Student: The target is methylmalonyl-CoA epimerase, a mitochondrial protein from amniotes: MAGPVWNLGRLNHVAIAVPDLEKAIAFYKNVLGAQVSDVVPLPEHGVSVVFVNLGNTKMELLHPLGSNSPIAGFLKKNEAGGMHHICIEVDDINKAVMDLKSKKIRSLSEGAKIGAHGKPVIFLHPKDCGGVLVELEQA

The starting design is a 70-residue minibinder: LSPEQRALAYRMAGVYAFDDPPNPFLDLYGDFIGAGDEEKEKMKEMFSKMSPEQADEAMLKILHAVMALQ

Co-folded model of the target and the binder:
């Protein structure tokens, strides 16, 4: 019983949906003393993003941009904000997709697509991942 | 895709993953394909006659097709 060989890598980021981006920036930057990037608008993804660099990984602070943001529904159910997804690197995303399909793990796209970082990514259904929205990203 | 259609596709994924579809999902899909209210209601009626498993399978196929257009 052999499946495709692939390996998890490091935690690339934890994405946090926030209702007030400036307030979230102030918390991480001024209260926690973190290294915080400028705001990067990604209108094609319906979000503004701020990176919080932790050295070994990063956090992404996400705020809705535009009228059809993919995180608008999340924020309606989580008005104070919260952890939206985690992103874990994989060494071979296509083998990972094949293996996870054989194990009946639902993905939100048929196969990997180019993500916001310019790398192939795929999101897995949270009900199949213990309630967590898992993103896999090609290392 | 236009920026608006791309955002709708991502919002469909979010609704499918986190909300209680099918109705919110089908509203967004209707907007994505330019369907009017009558067509949206026909889709909702068709889905209401499915088992939860059948409805999920149909929504996932729709979502995969929409996401492939990116």
């Amino acid at each position: 019983m052999a499946g495709p060989v692939w390996n998890l890598g490091r935690l690339n980021h934890v994405a946090i949906a926030v209702p007030d981006l400036e307030k979230a920036i102030a918390f991480y930057k001024n209260v926690l003393g973190a290294q915080v990037s400028d705001v990067v608008p990604l209108p094609e993804h319906g979000v503004s993003v701020v990176f919080v660099n932790l050295g070994n990984t990063k956090m992404e602070l996400l705020h809705p941009l535009g009228s059809n943001s993919p995180i608008a529904g999340f924020l309606k159910k989580n008005e104070a904000g919260g952890m939206h997804h985690i992103c874990i690197e994989v060494d071979d995303i296509n083998k990972a997709v094949m293996d996870l399909k054989s194990k009946k793990i639902r993905s939100l796209s048929e196969g990997a697509k180019i993500g916001a970082h310019g790398k192939p990514v795929i999101f897995l259904h949270p009900k199949d991942c213990g309630g967590v929205l898992v993103e896999l990203e090609q290392a | 895709l236009s920026p608006e259609q791309r955002a709708l596709a991502y919002r469909m994924a979010g609704v499918y993953a986190f909300d209680d579809p099918p109705n919110p999902f089908l509203d967004l899909y209707g907007d994505f394909i330019g369907a009017g209210d009558e067509e949206k209601e026909k889709m909702k009626e068709m889905f209401s006659k499915m088992s939860p498993e059948q409805a999920d399978e149909a929504m996932l196929k729709i979502l995969h097709a929409v996401m492939a257009l990116q």

How does it sit?

Tutor: The structures, and every gain or loss of binding, are computed rather than measured. From binder helix 1, Y10 lies against target H45 and P70, Y16 against target L108 and H125, and F18 against target F74, H84 and L133. Binder helix 4 follows the target loop from R106 to E110, using D56, L60, L63, H64 and M67. Each step is compared with the parent, the best design so far.

Student: Q54E and K61M replace helix 4 residues with no steady target contact. Is that a stronger binder, a weaker one, or no change?

Tutor: Much weaker, as predicted, and the binder cannot be placed reliably. The contacts don't explain why.

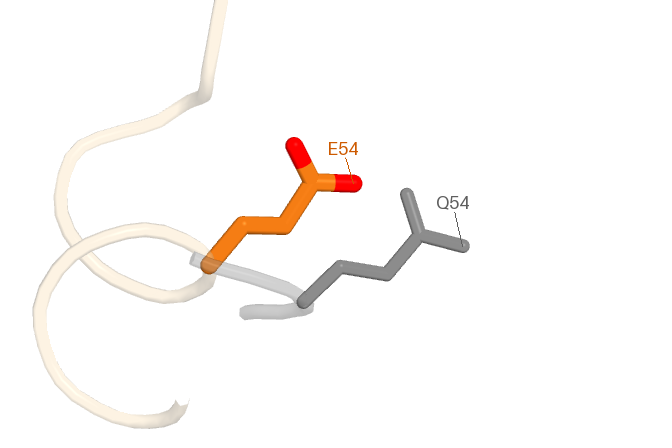
Q54E, with no target residue near enough to draw; close-ups show old side chains gray, new ones orange and target residues blue. The close-ups each come from a single predicted structure, whose polar contacts are dashed; only those that persist from model to model count as bonds in the text.

Student: P21D changes a loop residue without steady contacts, and L60Q a leucine resting on target R106. Better or worse?

Tutor: Predicted binding is far better, and this becomes the parent. D21 makes no steady contact, while Q60 keeps target R106 and hydrogen-bonds to the target's S107 backbone. Binder Y16 also gains a backbone hydrogen bond to target H125, and binder A17 reaches target L108. An amide plausibly suits this loop backbone, though P21D may contribute.

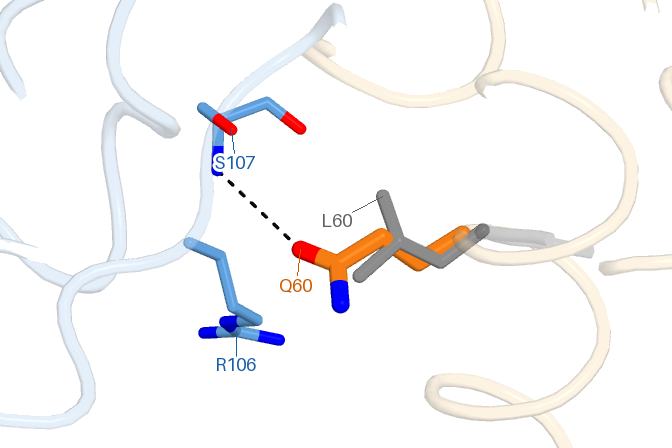
L60Q beside target R106 and S107.

Student: F18L replaces the ring against target F74, H84 and L133, and Q70W a residue grazing target K113. Would I regret ordering them?

Tutor: Probably; expected binding is far worse. L18 meets target G73, F74 and K77 but misses H84 and L133. W70 leans on target K113, while binder Q60 loses its contacts. Leucine may be too short to fill the ring's place.

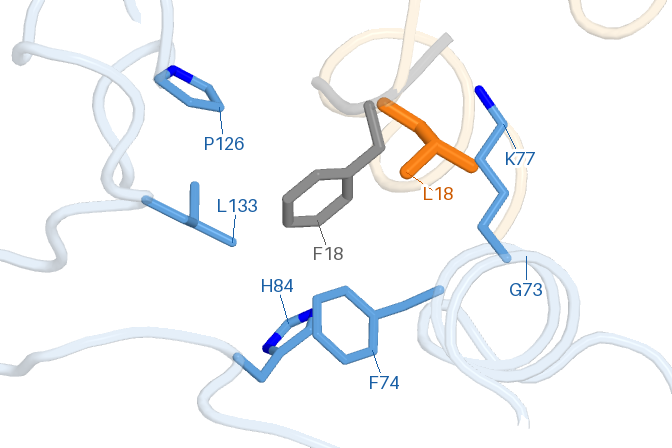
F18L among target F74, K77, H84 and L133.

Student: R11E changes the arginine against target N68, and F18H that same phenylalanine. Which way do they push binding?

Tutor: Steeply downward in the model, with no dependable placement. Histidine may be too polar for a largely hydrophobic patch, but the charge reversal could also matter.

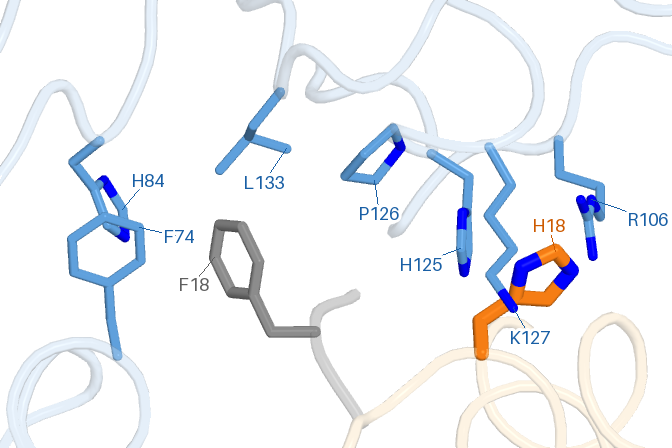
F18H laid onto the parent's pose, near target F74, H84 and L133.

Student: A7 brushes target N68, and D56 forms a salt bridge with target R106. Do A7L and D56A disrupt association?

Tutor: Yes, severely, the prediction says, leaving no clear bound arrangement. Alanine cannot keep the salt bridge, and leucine might crowd the target loop.

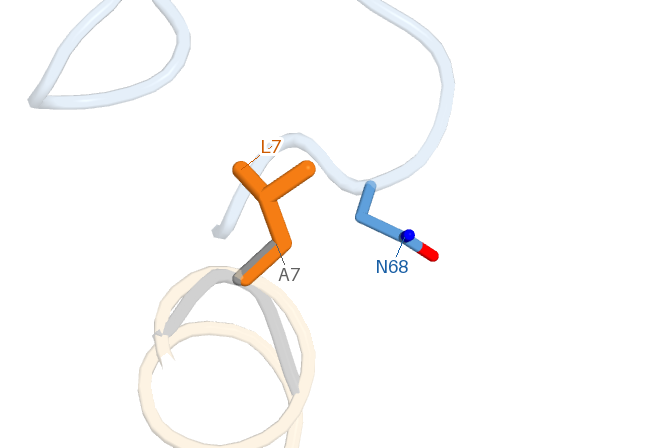
A7L laid onto the parent's pose, beside target N68.

Student: G14A changes a glycine just touching target P70, and P52D a helix 4 proline without steady contacts. Stronger, weaker or unchanged?

Tutor: Stronger, by prediction, so both join the parent. A14 now nestles against target P70, while D52 has no steady partner. The methyl may fill a small gap and steady helix 1, though neither substitution appears alone.

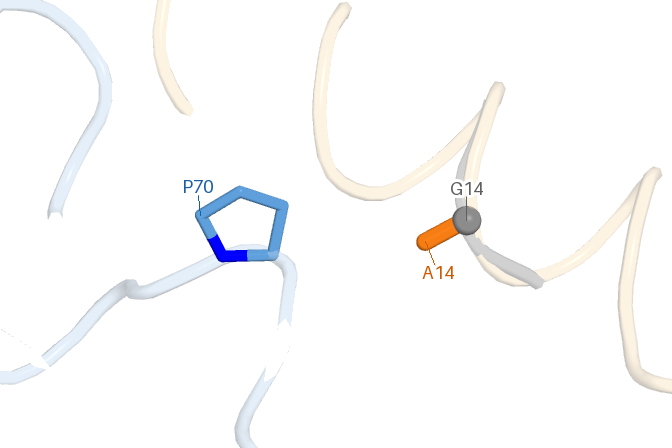
G14A beside target P70.

Student: Y10Q replaces the ring on target H45 and P70, and E57K a helix 4 residue with no lasting contact. Is binding better or worse?

Tutor: Far worse, as computed. Neither new residue holds the target, and binder Q60 loses target R106 and S107. Glutamine probably cannot replace the ring's broad surface.

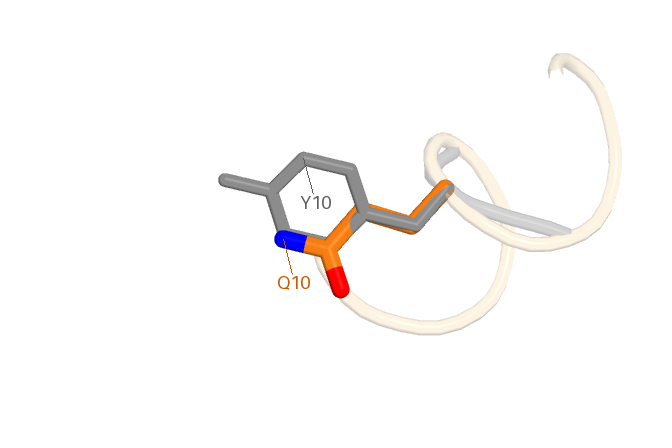
Y10Q, with the old binder laid onto the new pose and no target residue near enough to draw.

Student: F18V changes the ring on target F74, H84 and L133. H64L removes hydrogen bonds to target E110 and the S107 and S109 backbone. Would I regret these?

Tutor: Probably; predicted binding falls sharply. V18 only skims target K77, which loses its salt bridge with binder D19. L64 still touches target S109 and E110, but its side chain cannot hydrogen-bond. Both helices seem to lose their grip.

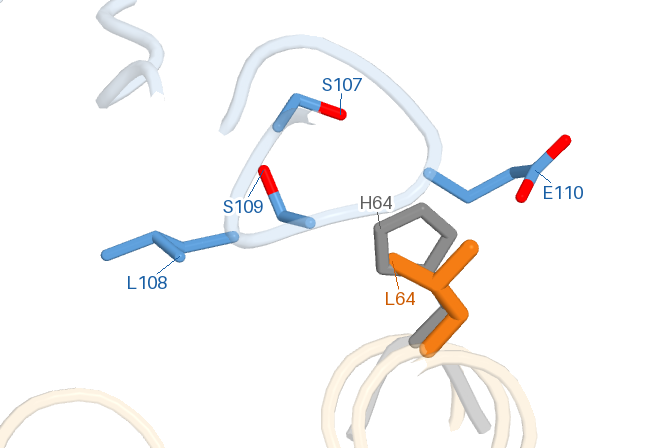
H64L beside target S107, L108, S109 and E110.

Student: Y10K replaces the tyrosine on target H45 and P70, and Y16W the one on target L108 and H125. Where does binding go?

Tutor: Far downward, in the prediction. K10 trades the ring's packing for a hydrogen bond to the target's E44 backbone. W16 keeps its partners and adds target S107, but binder A17 loses target L108. The missing ring at position 10 is a likely cost, though tryptophan's bulk may contribute.

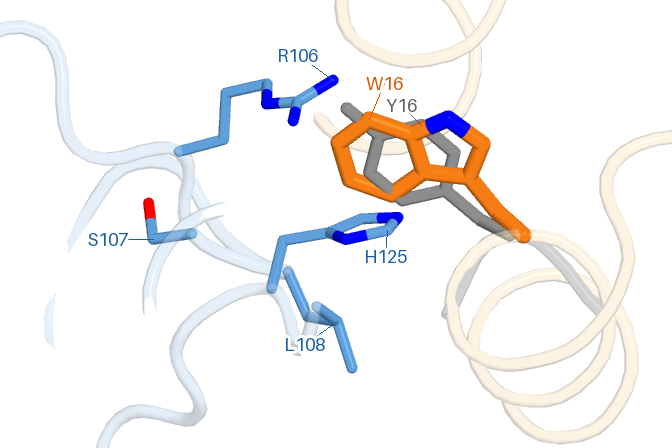
Y16W among target R106, S107, L108 and H125.

Student: In helix 1, R6 grazes target E44 and A13 grazes target L108. Do R6L and A13G disrupt association?

Tutor: Yes, modelled association suffers greatly, although L6 lies against target E44 and G13 still grazes target L108. The contacts explain little. Glycine may loosen the helix, and leucine removes a positive charge near an acidic residue.

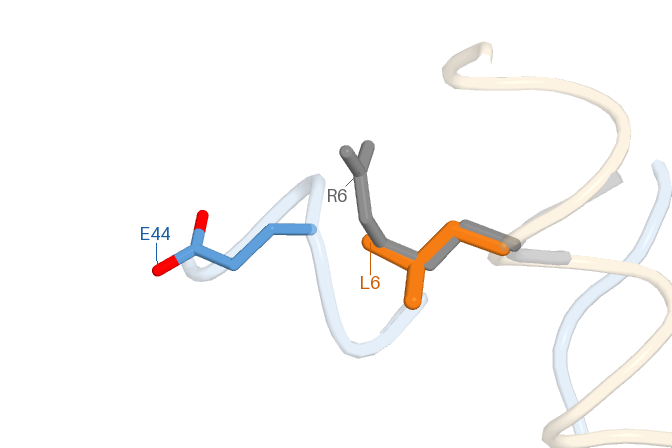
R6L beside target E44.

Student: K61M changes a residue without steady contacts, and H64Q the histidine bonded to target S107, S109 and E110. Stronger, weaker or the same?

Tutor: Predicted to be weaker. M61 finds no partner. Q64 keeps the hydrogen bond to target S107 but loses those to S109 and E110, suggesting that glutamine only partly mimics histidine.

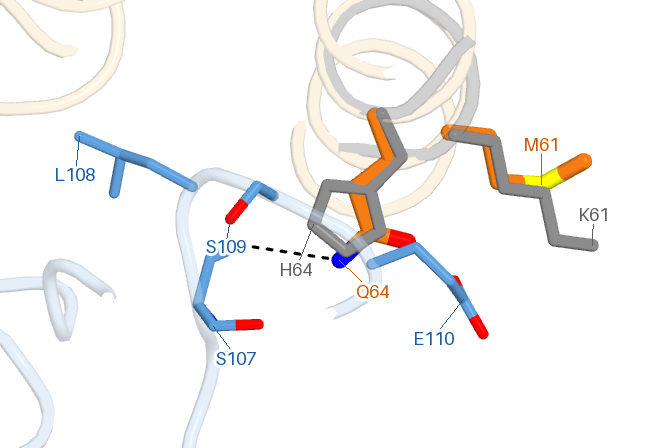
H64Q and K61M, with target S107 through E110.

Student: A13K replaces the alanine brushing target L108. M67F replaces a methionine that now rests on target K113 and makes a backbone hydrogen bond to it. Better or worse?

Tutor: Far worse in the model, with no trustworthy pose. Either bulkier side chain might crowd the interface.

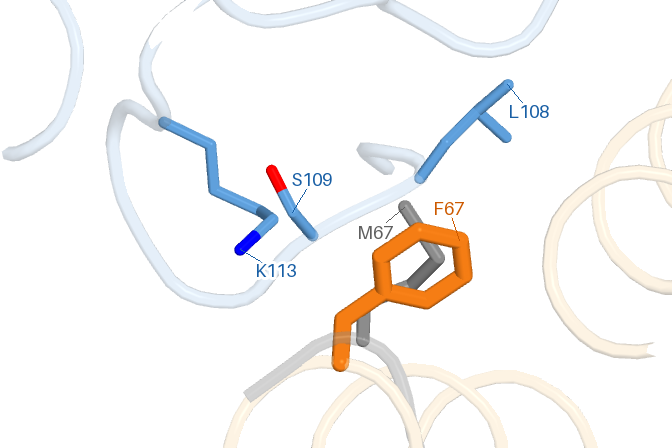
M67F laid onto the parent's pose, near target L108, S109 and K113.

Student: R11 now hydrogen-bonds to target N68, and A14 sits on target P70. Would I regret R11S with A14V?

Tutor: Probably; computed binding is much poorer. S11 bonds to the target's N68 backbone and both new residues touch target P70, yet binder F18, D56 and Q60 each lose a contact. Branched valine may overfill a space that suits alanine, shifting the binder.

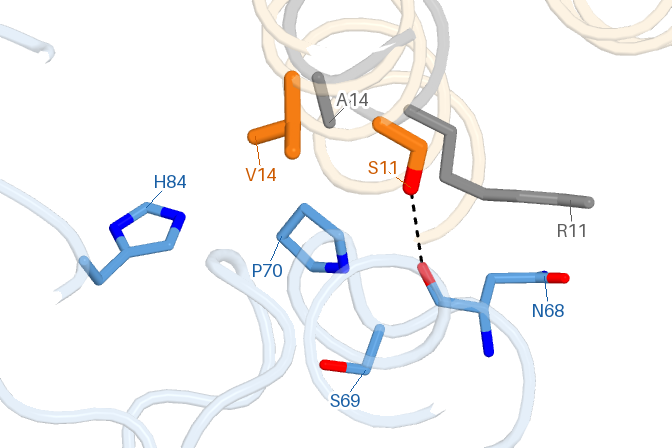
R11S and A14V near target N68, S69, P70 and H84.

Student: A13L changes the alanine near target L108, and D19F the loop aspartate paired with target K77. Which direction this time?

Tutor: Predicted binding plunges, and the binder's placement is uncertain. Phenylalanine cannot form the salt bridge, and position 13 may lack room for leucine.

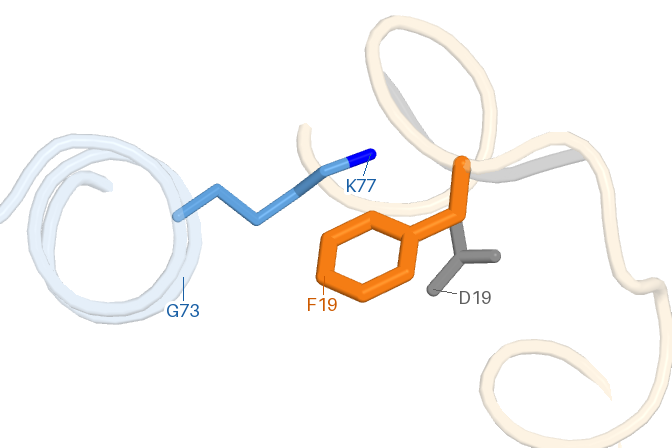
D19F beside target G73 and K77.

Student: Y10F trims the hydroxyl from the ring on target H45 and P70. Q60L reverts the glutamine contacting target R106 and S107. Is association disrupted?

Tutor: Yes, it is expected to weaken. F10 keeps both partners, and L60 still touches target R106 but loses the bond to S107. Binder Y16 and F18 also lose backbone hydrogen bonds. This supports a role for glutamine at 60, without clearing Y10F.

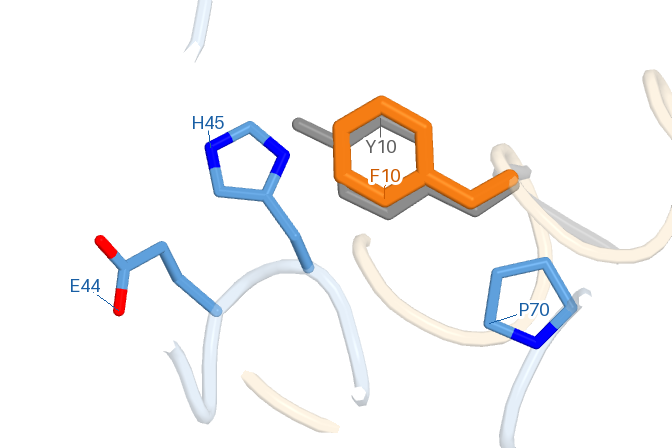
Y10F near target E44, H45 and P70.

Student: F18H changes the ring on target F74, H84 and L133, and H64N the histidine holding target S107, S109 and E110. Stronger, weaker or no change?

Tutor: Much weaker, by prediction, with no convincing bound structure. Added polarity at 18 and shorter reach at 64 are plausible causes.

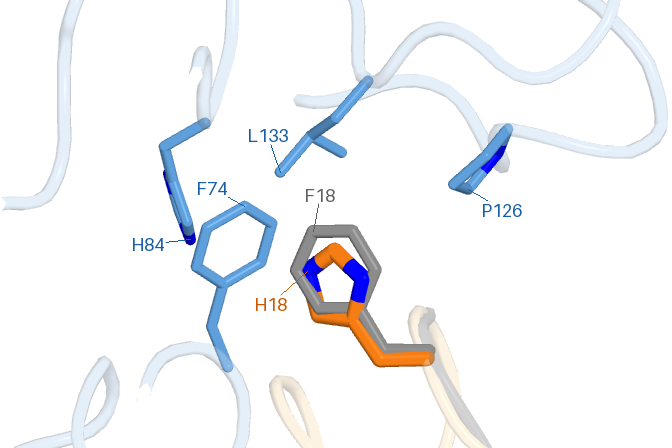
F18H among target F74, H84, P126 and L133.

Student: Which design comes out best?

Tutor: The one carrying G14A, P21D, P52D and L60Q, with a confidently modelled interface and far better predicted binding than the start: LSPEQRALAYRMAAVYAFDDDPNPFLDLYGDFIGAGDEEKEKMKEMFSKMSDEQADEAMQKILHAVMALQ

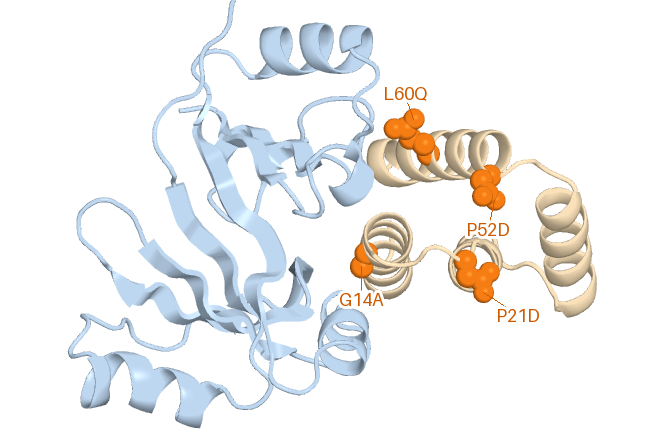
The final complex, target pale blue and binder pale orange, with side chains that differ from the start as orange spheres.

Student: So what does this target want?

Tutor: On binder helix 1, the predictions favor aromatic packing: Y10 on target H45 and P70, Y16 on target L108 and H125, and F18 on target F74, H84 and L133, with small alanines at binder positions 13 and 14. On helix 4, they favor Q60 and H64 hydrogen-bonding to the target loop around S107, alongside nonpolar L63 and M67. Binder aspartates 19, 20 and 56 pair with target K77, K127 and R106 respectively.

The predictions discourage losing those rings, hydrogen bonds or salt bridges, and adding bulk at binder positions 13 and 14. Because the substitutions come in pairs, each single-position preference remains an inference.